Substitutions in a minibinder against a bacterial ester cyclase

Target, a bacterial ester cyclase: MTSDSEYNKALVRAHYEATANHFDPPAIDDQVGEDFFDHAAGARLGPEGVKRHIQGMKVVFPDLRVTIEDIIAEGDRVAVRARWQGTHSADFRGIPASHERIEFTGMVFWRIADGKIRERWASVDLLGPLKEAAEV

Starting binder: MNKEFIESMKEVLRAYLAGELSKQEFFERMMAIFTEFEENYYDIEDPKFKKLLALFFAAEYDRESAKELLEFLESQ

In silico complex, binder last:
Amino acid sequence: MTSDSEYNKALVRAHYEATANHFDPPAIDDQVGEDFFDHAAGARLGPEGVKRHIQGMKVVFPDLRVTIEDIIAEGDRVAVRARWQGTHSADFRGIPASHERIEFTGMVFWRIADGKIRERWASVDLLGPLKEAAEV
Amino acid sequence: MNKEFIESMKEVLRAYLAGELSKQEFFERMMAIFTEFEENYYDIEDPKFKKLLALFFAAEYDRESAKELLEFLESQ
């Protein structure tokens, strides 16, 4: 229990480092199950889907950084409250690049099994901050 | 960008936007295309490929962005 929870939290922390903070494709391959399903995307991504998702996100926010505000784990679940920051550098969902530094926040649940990330549920408010920055 | 890569993606996007593919089927076919044609995209600085990646990221969550991606690829 305690060691599993600490392992699962460490895996999720390492995953944020390998994706948003430093983009590390080999680490993503080690962390993410082939069957990884992202409920926010509504699709099975696997490690390849995660890599393409992050690549696209880093085109929009080349300086993207994620900070974990809170992290808890119980059983096979890890819950994260997080804050993302980045400069809006490319057009996204009809919003022209504002070149403003934006911050967005969210809550993410992860399911871990057999030492790998298997599922993600997320509520992240990206569009609100983007629209407000474009109004400046 | 490779012509076959572009044509394959356009076919998948047209089918998706016509309602012929589920979101899961759309995503799976797009990933297969990425895997088949562009194995080393991790370091690509090509502005056209970067725009494709940004539009694909948006299209995972927004059907209008999938239409924009198709329009972009049709201009290539």
């Amino acid at each position: 229990m305690t060691s599993d929870s600490e392992y699962n939290k460490a895996l999720v922390r390492a995953h944020y480092e390998a994706t948003a903070n430093h983009f590390d494709p080999p680490a993503i391959d080690d962390q993410v199950g082939e069957d990884f399903f992202d409920h926010a995307a509504g699709a099975r991504l696997g490690p390849e889907g995660v890599k393409r998702h992050i690549q696209g996100m880093k085109v929009v926010f080349p300086d993207l950084r994620v900070t974990i505000e809170d992290i808890i784990a119980e059983g096979d679940r890890v819950a994260v409250r997080a804050r993302w920051q980045g400069t809006h550098s490319a057009d996204f969902r009809g919003i022209p690049a504002s070149h403003e530094r934006i911050e967005f926040t969210g809550m993410v649940f992860w399911r871990i099994a057999d030492g790998k990330i298997r599922e993600r549920w997320a509520s992240v408010d990206l569009l609100g901050p983007l629209k407000e920055a474009a109004e400046v | 960008m490779n012509k076959e890569f572009i044509e394959s993606m356009k076919e998948v996007l047209r089918a998706y936007l016509a309602g012929e593919l589920s979101k899961q089927e759309f995503f799976e076919r797009m990933m297969a295309i990425f895997t088949e044609f562009e194995e080393n995209y991790y370091d690509i600085e090509d502005p056209k490929f970067k725009k494709l990646l940004a539009l694909f990221f948006a299209a995972e969550y927004d059907r209008e962005s999938a239409k924009e991606l198709l329009e972009f690829l049709e201009s290539q």

All structures and binding outcomes here are computed predictions, not measurements.

1. Where Met31Val and Phe57Trp are made in the starting binder, predicted affinity climbs. Val31, in helix 2, stays against target Glu48 and trades target Arg52 for Gly49. Trp57, in helix 3, keeps the phenylalanine's contacts with target His53, Gly56, Met57, Val60 and Phe92 and also reaches Phe61 and Leu126. The larger ring plausibly fills this mostly hydrophobic pocket better, though the two effects cannot be separated. Both substitutions are carried forward.

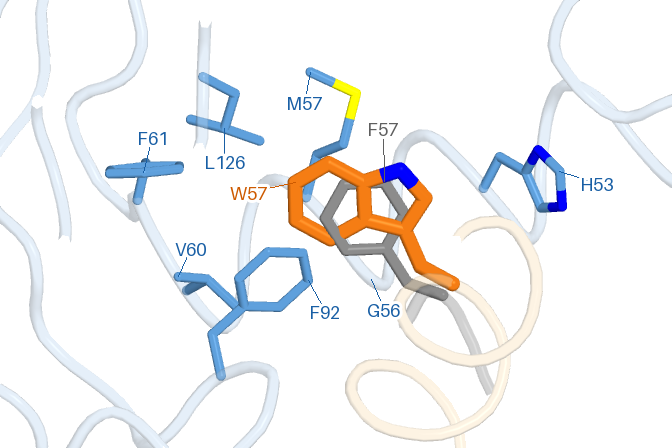
Phe57Trp, with the old side chain gray, the new one orange and target residues blue, including His53, Phe61, Phe92 and Leu126. The close-ups each come from a single predicted structure, whose polar contacts are dashed; some don't hold up in repeat predictions, and the text doesn't count them.

2. According to the predictions, Val31Ser with Ala58Arg appears to compromise binding severely. Ser31 hydrogen-bonds to target Arg52 but gives up the valine's packing on target Glu48 and Gly49. Arg58, like the alanine, rests on target Phe92. One polar bond may be poor payment for lost nonpolar contact. Neither substitution is kept.

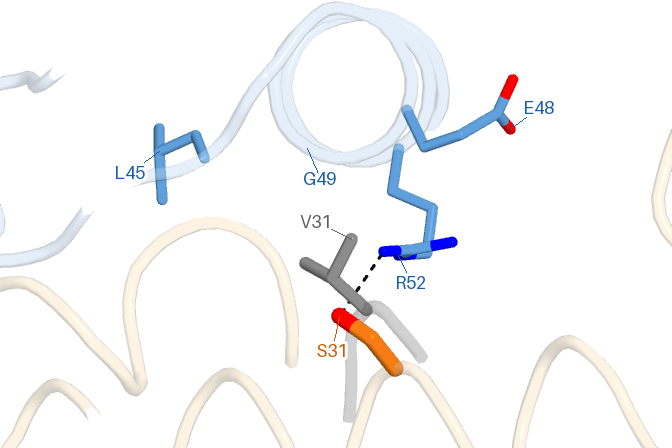
Val31Ser near target Glu48, Gly49 and Arg52.

3. With Glu38Thr, Leu53His and Ala58Leu, predicted binding is likely far worse than that of the best design so far. No reliable binding arrangement emerges, so new contacts cannot be read. The design removes a loop charge near target Glu48, makes the leucine against target Gln55 polar, and adds bulk beside target Phe92. All three are dropped.

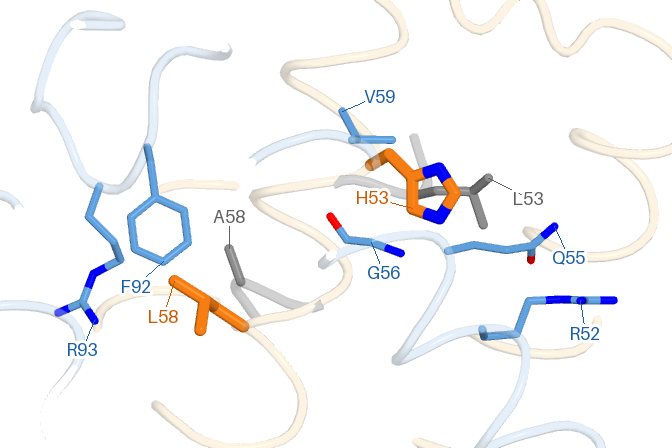
Leu53His and Ala58Leu with target Gln55, Val59 and Phe92.

4. Phe27Ile, Glu60Trp and Tyr61Gln make predicted binding stronger. Ile27 retains helix 2's contact with target Ala43. In helix 3, Trp60 loses the glutamate's hydrogen bond to target His53 but lies against target Ala41, Leu45 and His53. It also removes a negative charge near target Asp38, probably easing repulsion. Gln61 exchanges packing on target Phe92 and Arg93 for hydrogen bonds to the target's Ala40 backbone and Arg93. All three join the best design so far.

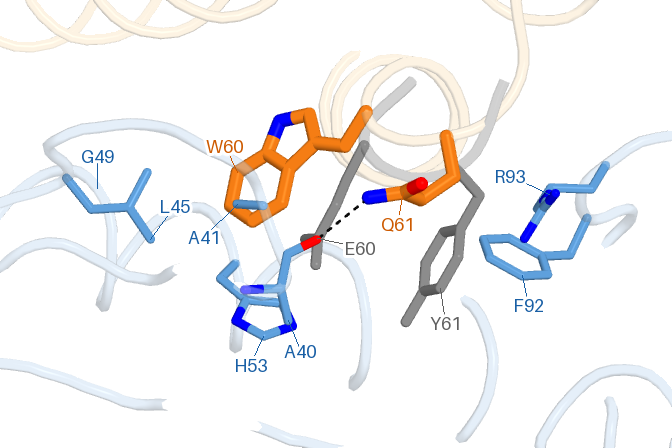
Glu60Trp and Tyr61Gln among target Ala40, Ala41, Leu45, His53 and Arg93.

5. The Glu28Pro, Val31Leu and Phe34Ile form of the binder is expected to grip the target about as tightly. Pro28 loses the glutamate's hydrogen bond to the target's Arg44 backbone and only grazes that loop. Leu31 meets target Leu45, Gly49 and Arg52, while Ile34 stays on Arg52. These helix 2 changes may be individually mild or may offset one another. None is kept.

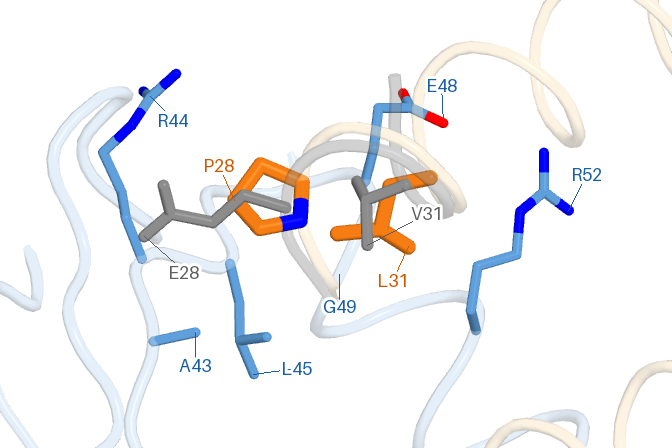
Val31Leu and Glu28Pro beside target Arg44, Leu45, Gly49 and Arg52.

6. The Glu38Asp, Trp57Glu and Asp62Gln variant is set against the best design so far, and its predicted binding is far inferior. The binder docks differently: Glu57 hydrogen-bonds to target Thr105 and Gly106, Asp38 brushes target Trp121, and Gln62 lacks the aspartate's contact with target Arg93. A charged side chain probably cannot replace tryptophan in the hydrophobic pocket. The design is discarded.

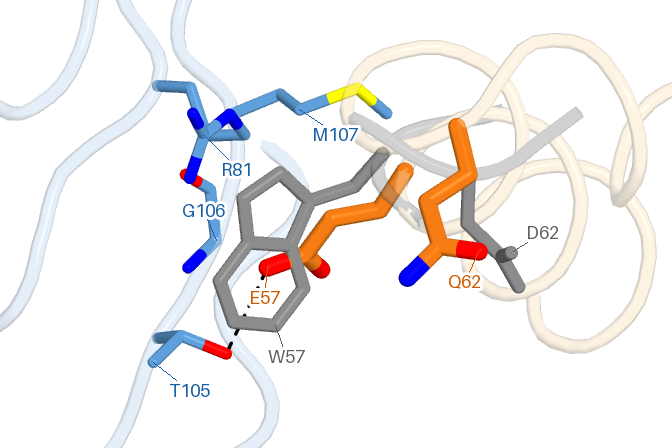
Trp57Glu and Asp62Gln, with the old binder overlaid on the new pose, near target Arg81, Thr105, Gly106 and Met107.

7. Where Glu28Ala and Ala58Asp are made, predicted affinity falls steeply. The binder shifts, and both positions lose steady contact, 28 with target Arg44 and 58 with target Phe92. Since the Pro28 design loses the same hydrogen bond without apparent cost, suspicion falls more on the charge introduced beside Phe92. Neither is kept.

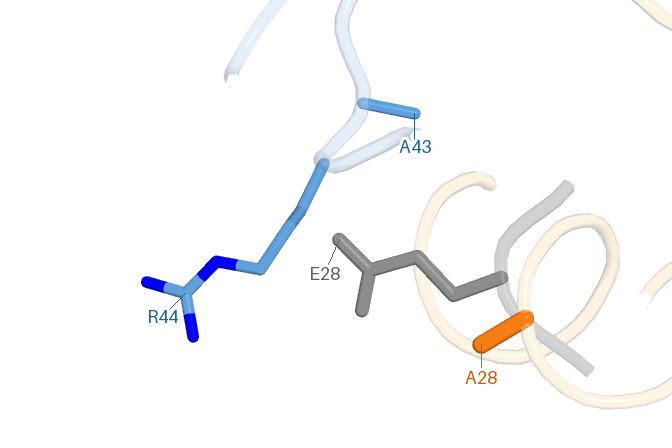
Glu28Ala beside target Ala43 and Arg44.

8. In the predictions, Phe34Gln, Tyr42Asp and Trp57Asn appear to compromise binding badly. Gln34 still lies on target Arg52, and loop position 42 makes no steady contact before or after. Asn57 hydrogen-bonds to target His53 but cannot reach target Val60 or Leu126, suggesting that polar bonds do not make up for an underfilled pocket. All are dropped.

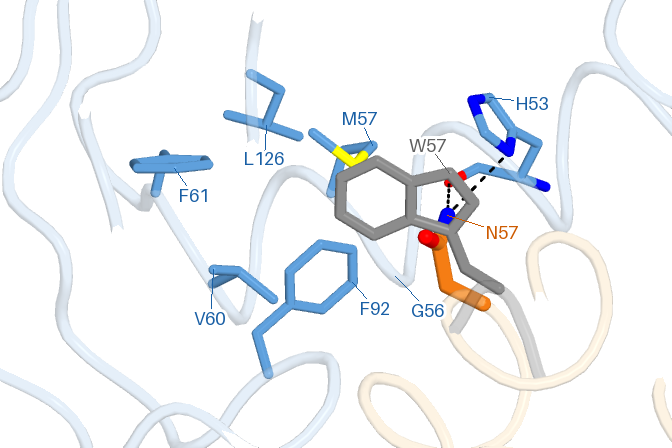
Trp57Asn with target His53, Val60, Phe92 and Leu126.

9. For Ile27Phe, Asn40Glu and Leu55Lys, modelled binding is likely much worse than that of the best design so far. The binder shifts, with Phe27 lying on target Leu45 and Gly49 instead of Ala43. Lys55 newly touches target Phe92, while loop position 40 remains without steady contact. The restored ring may fit poorly now that the binder's Trp60 also uses target Leu45. The design is set aside.

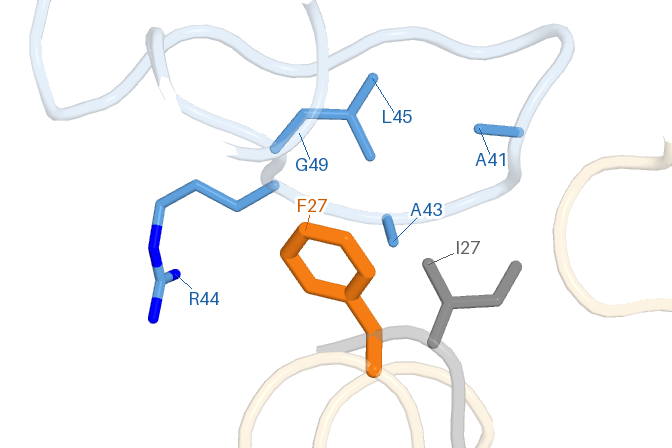
Ile27Phe near target Ala43, Leu45 and Gly49.

10. Leu53His and Trp57Leu make predicted binding weaker. The binder's new histidine keeps the leucine's contact with target Gln55 but loses Arg52. Leu57 stays in the pocket without the tryptophan's hydrogen bond to target His53 or its reach to target Val60 and Leu126. The loss is smaller than in the Glu57 and Asn57 designs, consistent with a preference for hydrophobic bulk. Neither is kept.

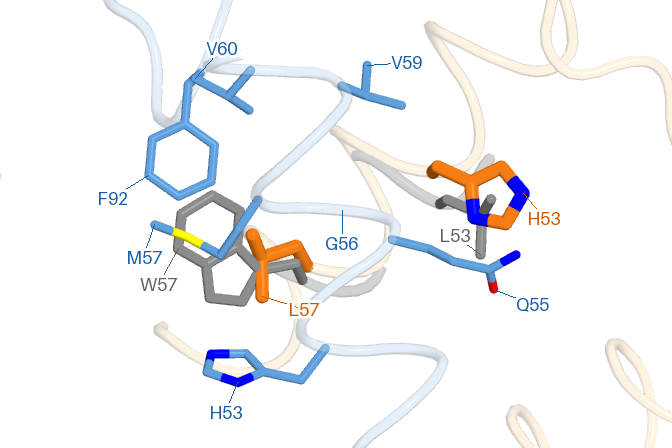
Trp57Leu and Leu53His with target His53, Gln55, Val60 and Phe92.

11. The Ile27Tyr, Glu39Tyr and Leu53Lys form is predicted to grip the target far less tightly. Its placement is too uncertain for contacts to explain why. Lys53 replaces a leucine lying on target Arg52 and Gln55, so charge repulsion is possible, as is crowding by Tyr27 near target Ala43. The original Glu39 makes no steady contact. All three are dropped.

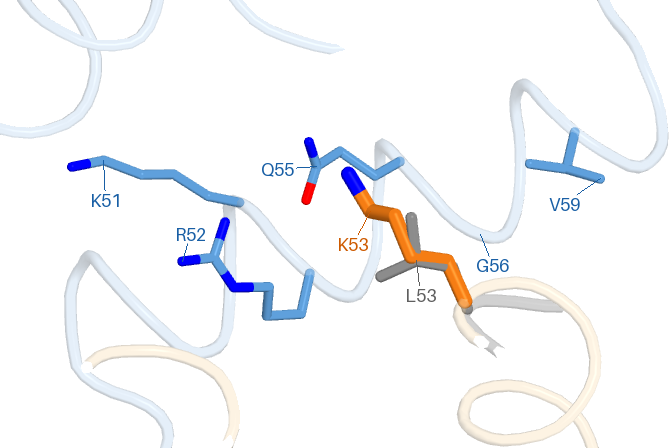
Leu53Lys, with the variant overlaid on the earlier design's pose, near target Lys51, Arg52 and Gln55.

12. Compared with the best design so far, the Ile27Phe, Phe34Leu and Tyr41Arg variant has markedly inferior predicted binding. Phe27 again leaves target Ala43, this time for Leu45, Gly49 and His53. Leu34 stays on target Arg52, and neither residue at loop position 41 makes steady contact. The repeated result hints that a ring at 27 no longer suits this binder. Nothing is carried forward.

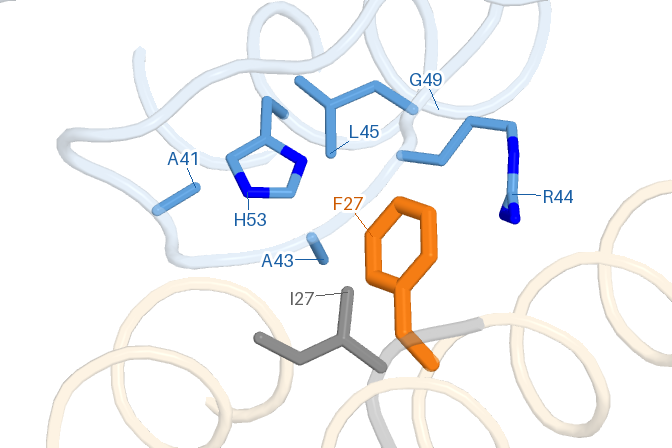
Ile27Phe with target Ala43, Leu45, Gly49 and His53.

13. Where Glu39Asp and Lys50Met are made, predicted affinity is essentially preserved. Loop position 39 stays free of steady contact. In helix 3, Met50 rests on target Val59 as the lysine does, so a long nonpolar stretch of side chain seems sufficient, with or without a charged tip. The best design so far is unchanged.

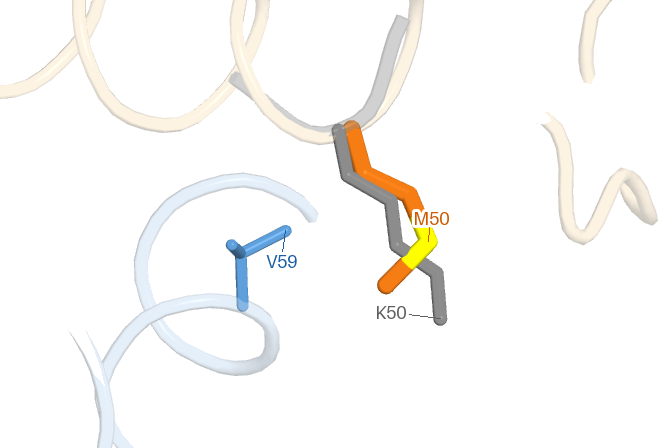
Lys50Met beside target Val59.

14. By prediction, Glu28Trp, Phe34Asp and Ala54Met appear to compromise binding heavily. Trp28 lies on target Arg44 without the glutamate's hydrogen bond. Asp34 forms a salt bridge with target Arg52, and Met54 extends from target Val59 to Phe92, while the binder's Trp60 loses target Ala41. The contacts do not clearly explain so large a loss. The design is discarded.

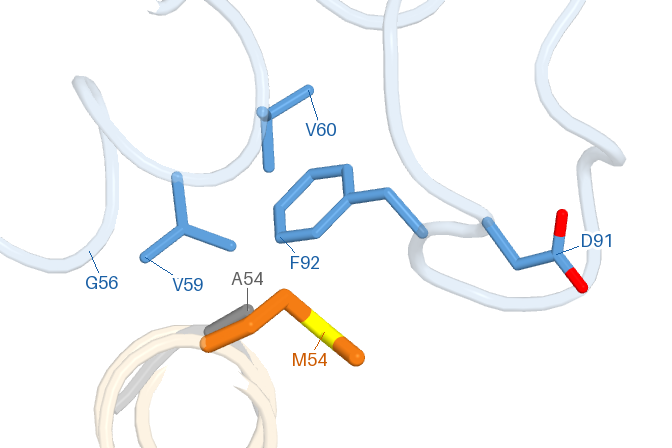
Ala54Met near target Val59, Val60 and Phe92.

15. With Gln24Arg and Glu38Leu, predicted binding is likely better than that of the best design so far. Arg24, in helix 2, keeps target Phe37 and Ala43 but loses Gly42. Whereas Glu38 only brushes target Arg52, Leu38 packs against it and hydrogen-bonds to it through the backbone. The binder's Tyr41 and Tyr42 also engage that arginine, suggesting the loop settles more closely around it. Both substitutions are carried forward.

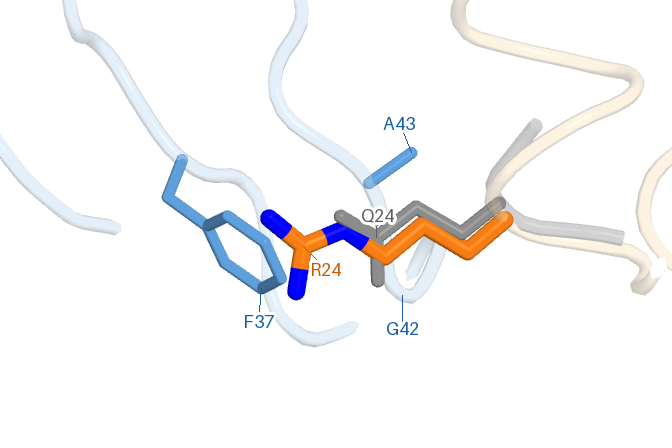
Gln24Arg beside target Phe37, Gly42 and Ala43.

16. Glu28Ser, Thr35Gly and Asp62Glu make predicted binding much weaker. Ser28 keeps the hydrogen bond to the target's Arg44 backbone but loses the packing there. Gly35, like the threonine, only skims target Glu48, though glycine may loosen helix 2. Glu62 gains a salt bridge with target Arg93, while the binder's Gln61 loses its backbone bond to that residue. None is kept.

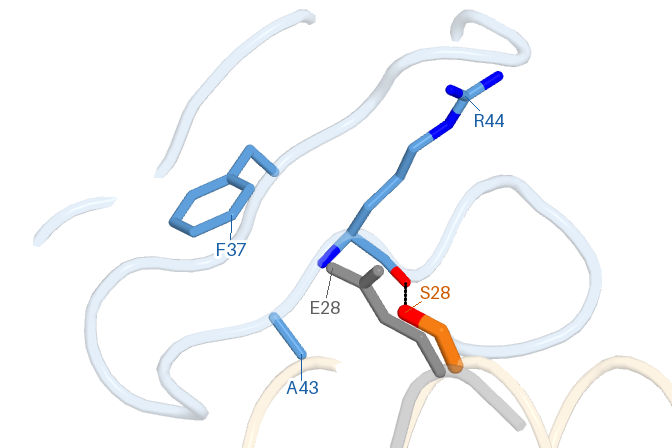
Glu28Ser near target Phe37, Ala43 and Arg44.

Design 15 is the best overall, with a confidently modelled interface and predicted binding far better than that of the starting binder. It carries Gln24Arg, Phe27Ile, Met31Val, Glu38Leu, Phe57Trp, Glu60Trp and Tyr61Gln.

Final binder: MNKEFIESMKEVLRAYLAGELSKREFIERMVAIFTEFLENYYDIEDPKFKKLLALFWAAWQDRESAKELLEFLESQ

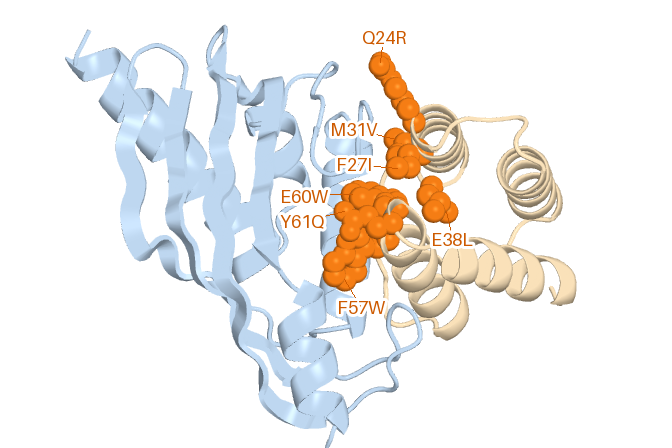
The whole final complex, with the target pale blue, the binder pale orange and side chains that differ from the start as orange spheres.

Because substitutions always come in groups, each positional preference is an inference. The predictions favor tryptophan at binder position 57, filling the pocket of target His53, Met57, Val60, Phe92 and Leu126, and another at 60, against target Ala41, Leu45 and His53. Alongside these, they favor binder Ile27 and a nonpolar residue at 31, with Phe34, Leu38 and Leu53 packing around target Arg52. At the edges, the favored binder has Arg24 on target Phe37, Glu28 on target Arg44, Gln61 bonding to target Arg93, and small alanines at 54 and 58.

The predictions disfavor designs with smaller or charged residues at binder position 57, polar ones at 31, 34 or 53, anything larger than alanine at 58, or an aromatic ring at 27 alongside Trp60. Extra hydrogen bonds and salt bridges do not appear to compensate for lost nonpolar packing.